# Designing a minibinder against glutamine–tRNA ligase

This site on glutamine–tRNA ligase from Pentapetalae mixes greasy and charged chemistry on a largely helical surface. Valine, leucine and aromatic side chains lie among lysines and acidic residues, so a binder has to cover nonpolar surface while accommodating the charges beside it.

Target sequence: MAVKEEERLELFLKIGLDERTARNTIANNKVTNNLTAVIHEAGVTEGCNRTIGNLLYTVATKYPANALIHRPALLGYIVTTKIKTPAQLEAAFSFLSSTASESFELKGFEEACGVGVEVSEEDIERTVNEVFEQNKGLILELRYRTNVGDLFGHVRKRLPWADPKIVKVNTYLFLKEFIAMLVP

Starting binder, a three-helix design of 70 residues: SMSYEEYYKMKLKRAYDEFIELQRMLLKAGVPPEELYENIAKLMKFFGFEEVPEEILKLLKKLIEEIEAS

The two are predicted to dock like this:
């Protein structure tokens, strides 16, 4: 491996990419150049995590610079974890791609993609309960055959900014309690 | 209060600790083992596993044997 390629691999690992993704990236000059530019624009060289690394990779591969009017703001929010989910990133891309530069307002951007929005554990648990109550008839009919993924989808639509891991585990725990109550 | 990571670990541990007891309750209630395997596979996929972990398969086999022996 050439010295330049080893330096690139180390950079991509340091920002949080797994080894397989980092190696696939250095095998592709276009993706390497795009990701290197994104890393430079974001102002990071190390100390990122897997989440930040994956989001920067998504920007480099799915959202070319010319499609995003305020890309430095987006990258700043990613690095500072104010945009930390794929849903926030997708909303940010949609907003930035559809908004003329002269019409851009930072507050509108922040609202559109939930910048800095925190979803409490209480909000998640309450929302899961509401979804279960609204689907109670179906859950009672299907019992242990109920598809937790369908209920998770309903919760995700109501809480697009919530951490999916936390939503998933709460959705399962609520379903488990319903199933347990129905066992004779 | 607790961080999201601590909250997640607590909830995940609770889900794991109670998982086997739910399967025991369903087996005792007459749910066929093959339907339980199907539901467990869907649940593991929901949590991001490609296949049901071998540890879970072993626990379920042990549970079925215990119920058949009683």
């Amino acid at each position: 491996m050439a010295v330049k390629e080893e330096e690139r691999l180390e950079l991509f690992l340091k920002i949080g990419l797994d080894e397989r993704t980092a190696r696939n990236t250095i095998a592709n000059n276009k993706v390497t150049n795009n990701l290197t530019a994104v890393i430079h624009e974001a102002g990071v060289t190390e100390g990122c995590n897997r989440t930040i690394g994956n989001l920067l990779y998504t920007v480099a591969t799915k959202y070319p610079a010319n499609a995003l009017i305020h890309r430095p703001a987006l990258l700043g929010y990613i690095v500072t974890t104010k945009i930390k989910t794929p849903a926030q990133l997708e909303a940010a891309f949609s907003f930035l791609s559809s908004t003329a530069s002269e019409s851009f307002e930072l507050k509108g951007f922040e609202e559109a993609c939930g910048v800095g929005v925190e979803v409490s554990e209480e909000d998640i648990e309450r929302t899961v309960n509401e979804v279960f109550e609204q689907n109670k008839g179906l859950i009672l009919e299907l019992r242990y055959r109920t598809n937790v993924g369908d209920l998770f989808g309903h919760v995700r639509k109501r809480l697009p900014w919530a951490d999916p891991k936390i939503v998933k585990v709460n959705t399962y725990l609520f379903l488990k309690e319903f199933i347990a109550m129905l066992v004779p | 209060s607790m961080s999201y990571e601590e909250y997640y670990k607590m909830k995940l541990k609770r889900a794991y600790d109670e998982f086997i007891e739910l399967q025991r309750m369903l087996l005792k209630a007459g749910v066929p083992p093959e339907e339980l395997y199907e539901n467990i596979a869907k649940l593991m996929k929901f949590f991001g596993f490609e296949e049901v972990p071998e540890e879970i398969l072993k626990l379920l086999k042990k549970l079925i044997e215990e119920i058949e022996a009683s």

All structures and binding effects here are computed estimates, which only experiments could confirm. Residues numbered above 100 belong to the target, and all others to the binder. Helices 1 and 2 of the binder face the site. Each trial mutates the parent, meaning the best design so far.

## Trial 1: A15Y, L22M, M25L

In helix 1, A15 sits against target Y172 and L173, L22 against K176 and A180, and M25 against A180 and V183. After these mutations, the binder is predicted to bind far more loosely. The variant cannot be placed reliably on the target. Tyrosine may be too large for the alanine's space, though the other two changes could also contribute.

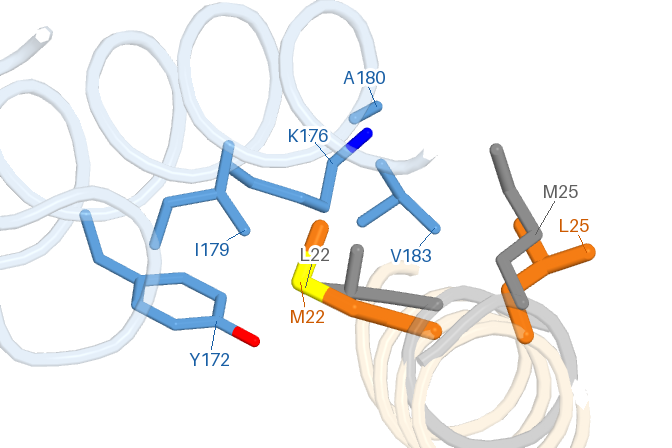
L22M and M25L near target K176, A180 and V183, with old side chains in gray, new ones in orange and target residues in blue. Throughout, dashed lines are the polar contacts of just the one model drawn; a bond that most other predictions lack is treated as absent in the text.

## Trial 2: E18K, F19L, F47L

E18 forms a salt bridge with target K176 and lies near E177, F19 grazes Y172, and F47 in helix 2 covers K168, V169 and Y172. The predicted effect on binding is strongly negative. No dependable binding geometry emerges. Plausibly, lysine repels K176 while the leucines cover less surface than the rings they replace.

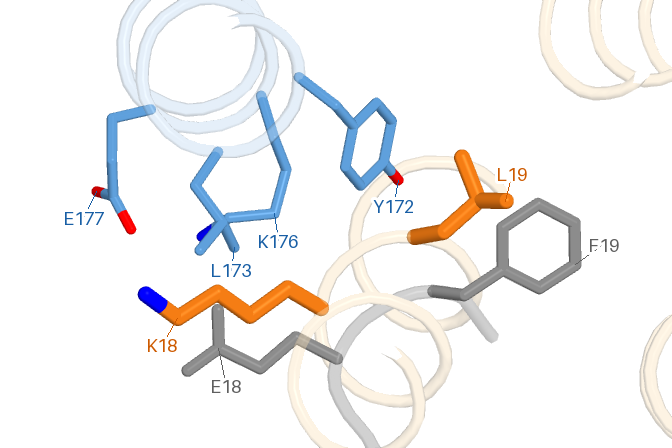
E18K and F19L, overlaid on the parent's pose, near target Y172, K176 and E177.

## Trial 3: Y8Q, E18D, F19E

Y8 rests on target K165, I166 and V169, E18 pairs with K176, and F19 brushes Y172. The computed call on this set is strongly unfavorable. The variant's position on the target is uncertain. Replacing two aromatic rings with polar groups probably strips nonpolar surface from helix 1.

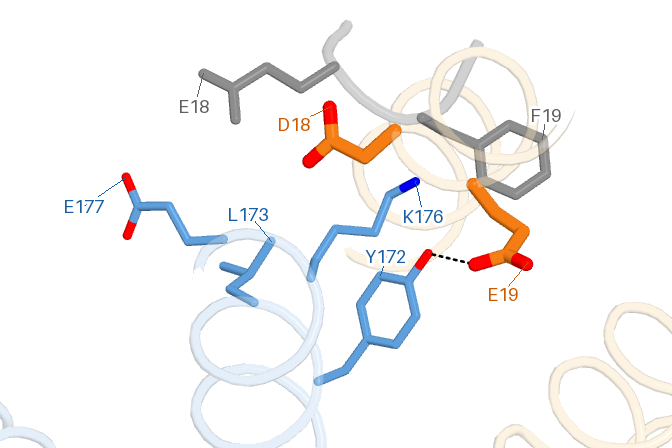
E18D and F19E near target Y172, L173 and K176.

## Trial 4: E18M, E35K, L43M

E18 pairs with target K176. In helix 2, E35 hydrogen-bonds to Y144 and pairs with R145, while L43 leans on Y172. The modelled interaction loses a great deal of strength against the parent. No trustworthy complex is obtained. Losing both acids, and putting a lysine near R145, is a plausible cause.

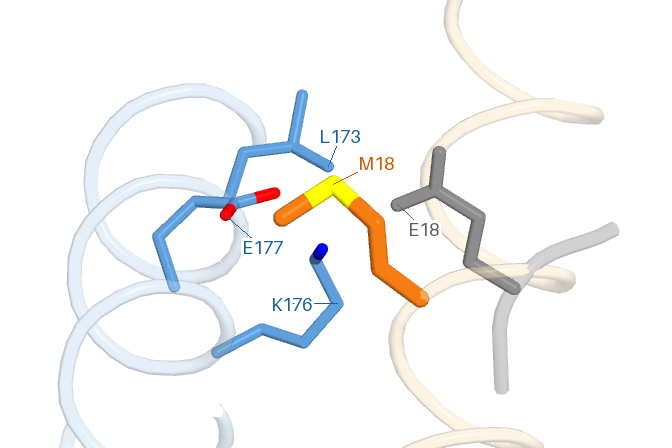
E18M, overlaid on the parent's pose, near target L173, K176 and E177.

## Trial 5: Y8F, K11R, L43M

Y8 covers target K165, I166 and V169, K11 pairs with E125 and touches V169 and L173, and L43 meets Y172. With these mutations, the binder is expected to bind much more loosely. Its placement is again unreliable. All three swaps are conservative, which suggests that exact shape matters at one or more of these positions.

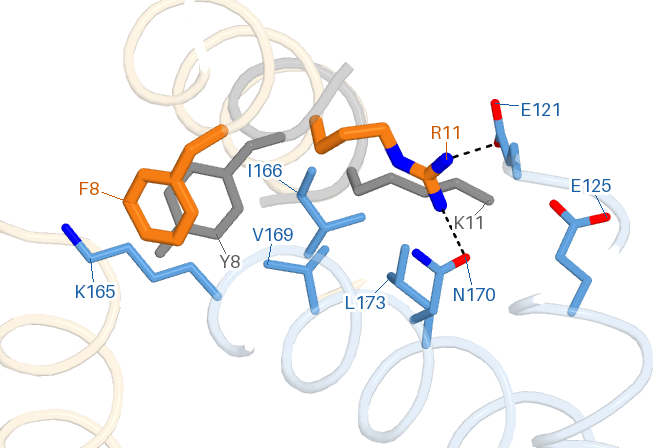
K11R and Y8F near target E125, K165, I166 and V169.

## Trial 6: L27A

L27, in helix 1, has no lasting contact with the target. The predicted effect of L27A is roughly neutral, and the parent is kept. A27 also stays clear of the target, so the leucine seems dispensable. Elsewhere, Y4 gains a hydrogen bond to target D163, Y7 trades its bonds to E125 and N170 for one to E121, and Y8 leaves V169.

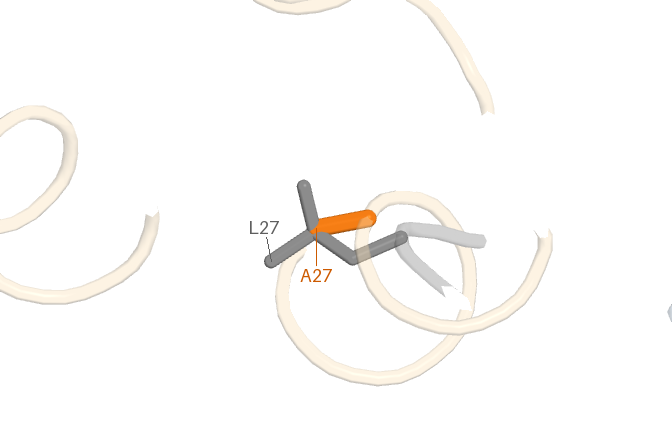
L27A, with no target residue close enough to draw.

## Trial 7: L63I

L63 lies in helix 3, off the interface. The computed call on L63I is favorable, and this variant becomes the parent. I63 does not reach the target either. Y4 now bonds to target D163 and Y7 to E121, but the same shifts accompany the neutral L27A, so they do not explain the gain. The β-branched isoleucine may alter how the binder's own helices fit together.

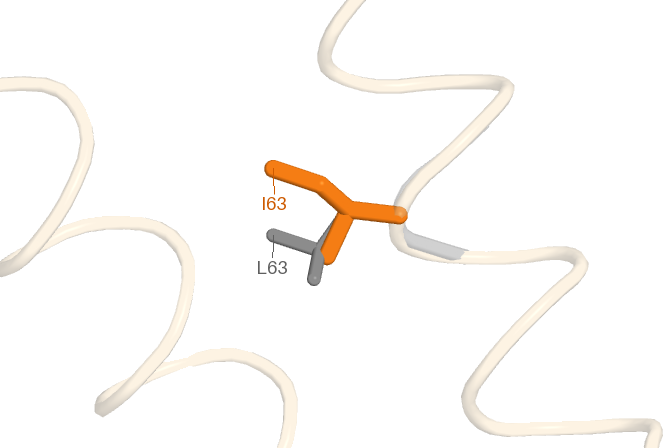
L63I, with no target residue within drawing range.

## Trial 8: E18Q, F19D, L22M

In the new parent, E18 touches target L173 and pairs with K176, F19 rests on Y172, and L22 spans K176, I179 and A180. The variant's predicted interaction is much weaker than the parent's. Q18 touches only E177, and M22 loses A180. D19 takes over the K176 salt bridge and hydrogen-bonds to Y172. These polar contacts apparently fail to make up for the lost packing, perhaps because aspartate is costly to desolvate beside a ring.

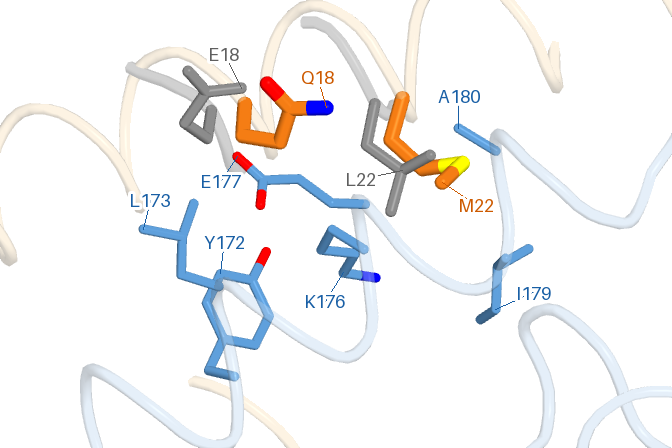
L22M and E18Q near target K176, E177, I179 and A180.

## Trial 9: L43Q, I63L, I64V

L43 lies against target Y172, while I63 and I64 in helix 3 are off the interface. After these mutations, predicted binding is far looser. Q43 still touches Y172, the helix 3 positions remain out of contact, and L22 loses A180. An amide is probably a poorer partner for the ring than leucine, but the set also undoes L63I and shortens residue 64.

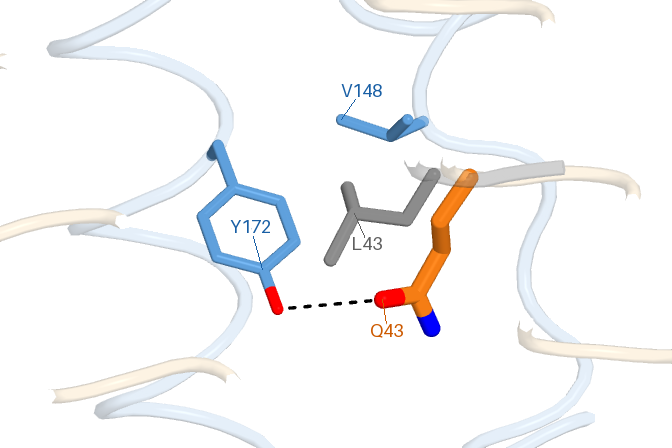
L43Q near target V148 and Y172.

## Trial 10: Y7R, L43V, F47M

Y7 hydrogen-bonds to target E121 and touches I166, L43 meets Y172, and F47 covers K168, V169 and Y172. The computed effect on binding is strongly negative. R7 finds no stable partner despite the nearby acid, V43 keeps Y172, and M47 only skims V169. The flexible replacements seem unable to fill the space of the two rings.

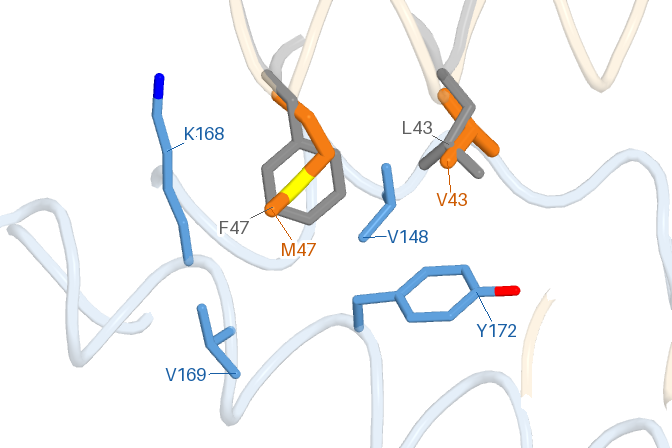
F47M and L43V near target K168, V169 and Y172.

## Trial 11: R14V, L26W, E35V

R14 lies along target L173, L26 and E35 both touch Y144, and E35 also pairs with R145. The prediction for this set is strongly unfavorable. No reliable bound arrangement is found. Valine cannot make E35's hydrogen bond or salt bridge, and tryptophan may crowd the Y144 loop, though neither change is tested alone.

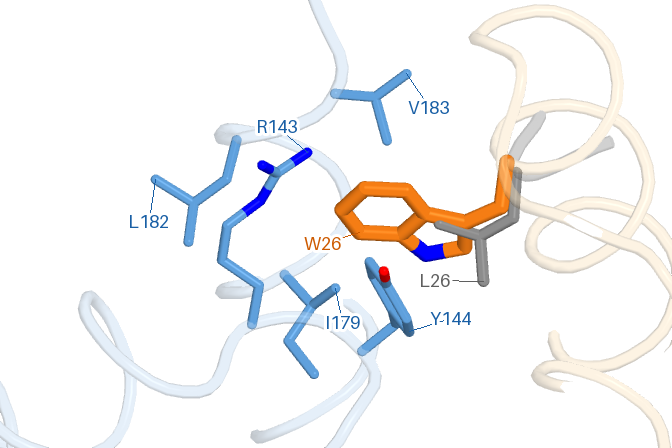
L26W near target R143, Y144, I179 and V183.

## Trial 12: Y4N, E18D, L22V

Y4 touches and hydrogen-bonds to target D163, E18 contacts L173 and pairs with K176, and L22 spans K176, I179 and A180. The modelled interaction loses strength against the parent. D18 keeps the salt bridge but gives up L173, while N4 and V22 fall out of contact. All three replacements are smaller, so lost reach is the likely cost.

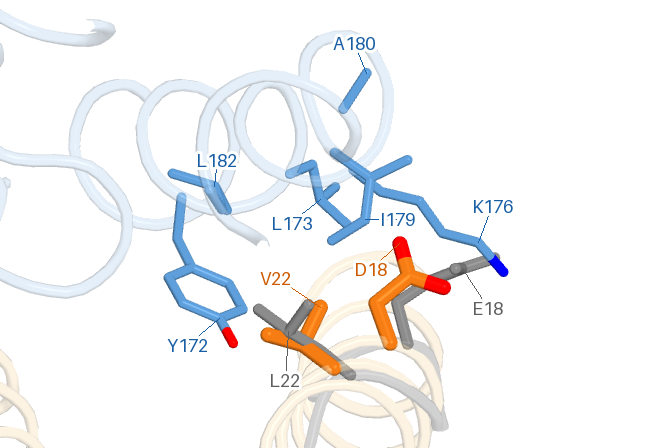
E18D and L22V near target L173, K176, I179 and A180.

## Trial 13: F46V

F46, in helix 2, nestles among target V148, G149, F152 and K168, and its backbone hydrogen-bonds to K168. After F46V, the binder is predicted to bind more loosely. V46 keeps V148, K168 and the backbone bond but misses G149 and F152, and neighboring F47 loses Y172. This single change suggests that the ring is needed to fill the space over the glycine and reach F152.

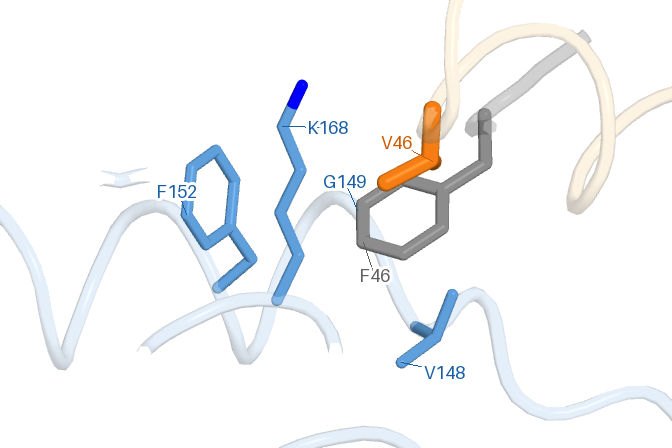
F46V near target V148, G149, F152 and K168.

## Trial 14: Y16I, I40A, L59K

These residues lie in helices 1, 2 and 3 respectively, and none keeps contact with the target. The predicted effect on binding is positive, and the variant becomes the parent. The new side chains also stay off the interface, and K11 loses its contact with target I166, so the contacts do not explain the gain. The binder's own packing may have changed, but no single mutation can be credited.

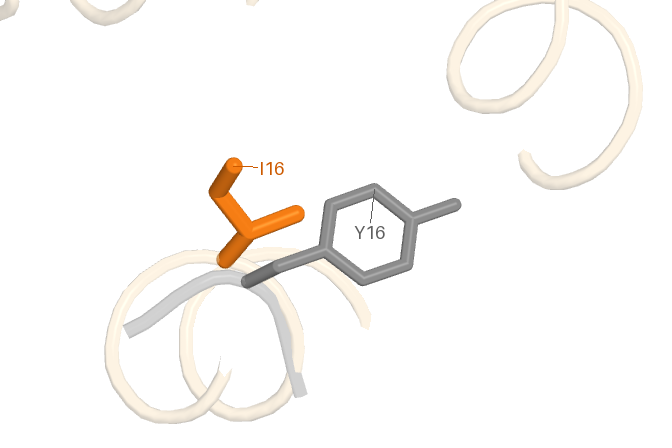
Y16I, with no target residue near enough to show.

## Trial 15: A15F, F46Y, F47Y

A15 touches target L173, F46 sits among V148, G149, F152 and K168, and F47 covers K168, V169 and Y172. The computed verdict is strongly unfavorable. The variant has no well-defined position on the target. Every change adds bulk, which may crowd position 15 or force hydroxyls into snug, nonpolar spaces.

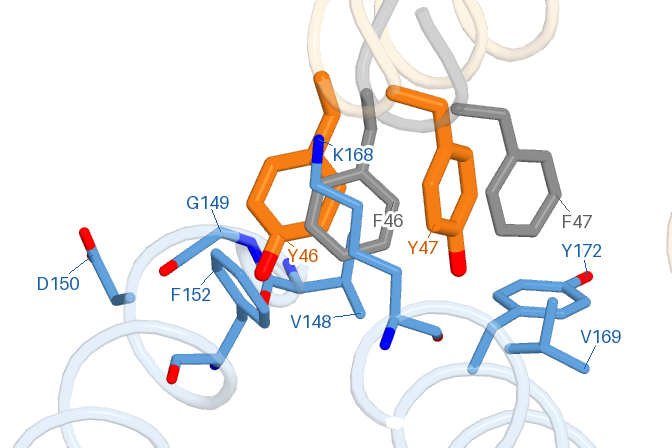
F46Y and F47Y, overlaid on the parent's pose, near target V148, F152, K168 and Y172.

## Trial 16: F47Y

F47 lies across target K168, V169 and Y172. The F47Y variant is predicted to lose much of the parent's strength. Y47 keeps K168 and V169 but loses Y172. In helix 1, L12 gains V169, while L22 loses K176, I179 and A180. One added hydroxyl thus appears to shift the binder's seating, and it could account for much of the loss in trial 15.

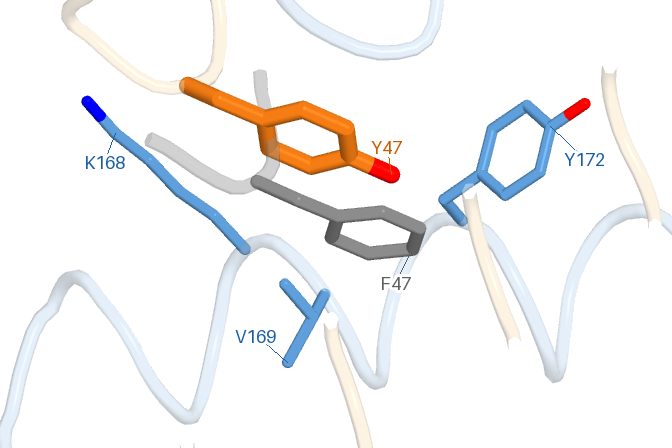
F47Y near target K168, V169 and Y172.

## Trial 17: A15L, F19M, L26I

A15 touches target L173, F19 rests on Y172, and L26 on Y144. After these mutations, the binder is expected to bind far more loosely. L15 contacts V169 and Y172 instead of L173, while M19 and I26 keep their positions' partners. E18 loses its packing against K176, and L22 loses A180. The leucine may wedge helix 1 outward, consistent with the other bulky replacements at position 15, although none is tested alone.

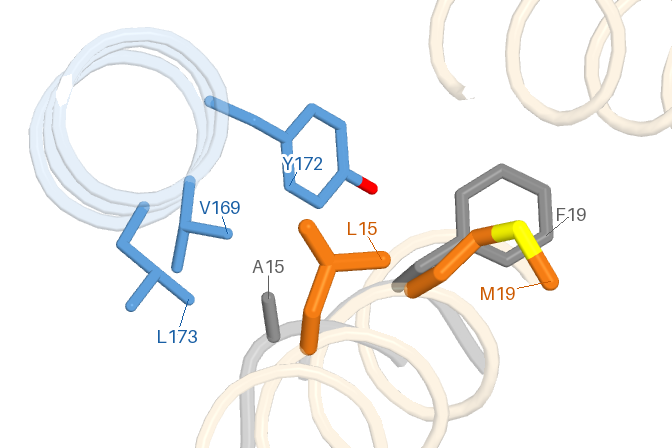
A15L and F19M near target V169, Y172 and L173.

## What this target wants from a binder

The best design comes from trial 14 and carries L63I, Y16I, I40A and L59K. It is predicted to bind far better than the start, with a confidently modelled interface.

Final sequence: SMSYEEYYKMKLKRAIDEFIELQRMLLKAGVPPEELYENAAKLMKFFGFEEVPEEILKKLKKIIEEIEAS

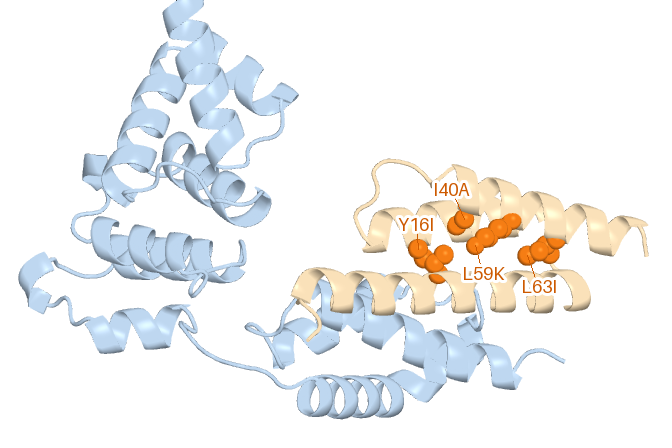
The final complex, with the target in pale blue, the binder in pale orange and side chains that differ from the start as orange spheres.

The predictions favor phenylalanine at binder positions 46 and 47, the first against target G149 and F152 and the second across V169 and Y172. Single mutations support both choices.

The remaining preferences are less certain because they rest on combined mutations. They point to a small residue at 15, nonpolar F19 and L43 against target Y172, and L22 and M25 along the stretch from K176 to V183, with L26 on Y144. Glutamates at 18 and 35 suit target K176 and R145. Tyrosines at 4, 7 and 8 and the lysine at 11 cover the region around target E121, D163, K165 and V169.

The models argue against adding bulk at 15, adding a hydroxyl at 47, shrinking 46, reversing the acids' charges or making the nonpolar contacts polar. Both predicted gains come from residues that do not touch the target, so the predictions favor keeping the contact face and varying the scaffold behind it.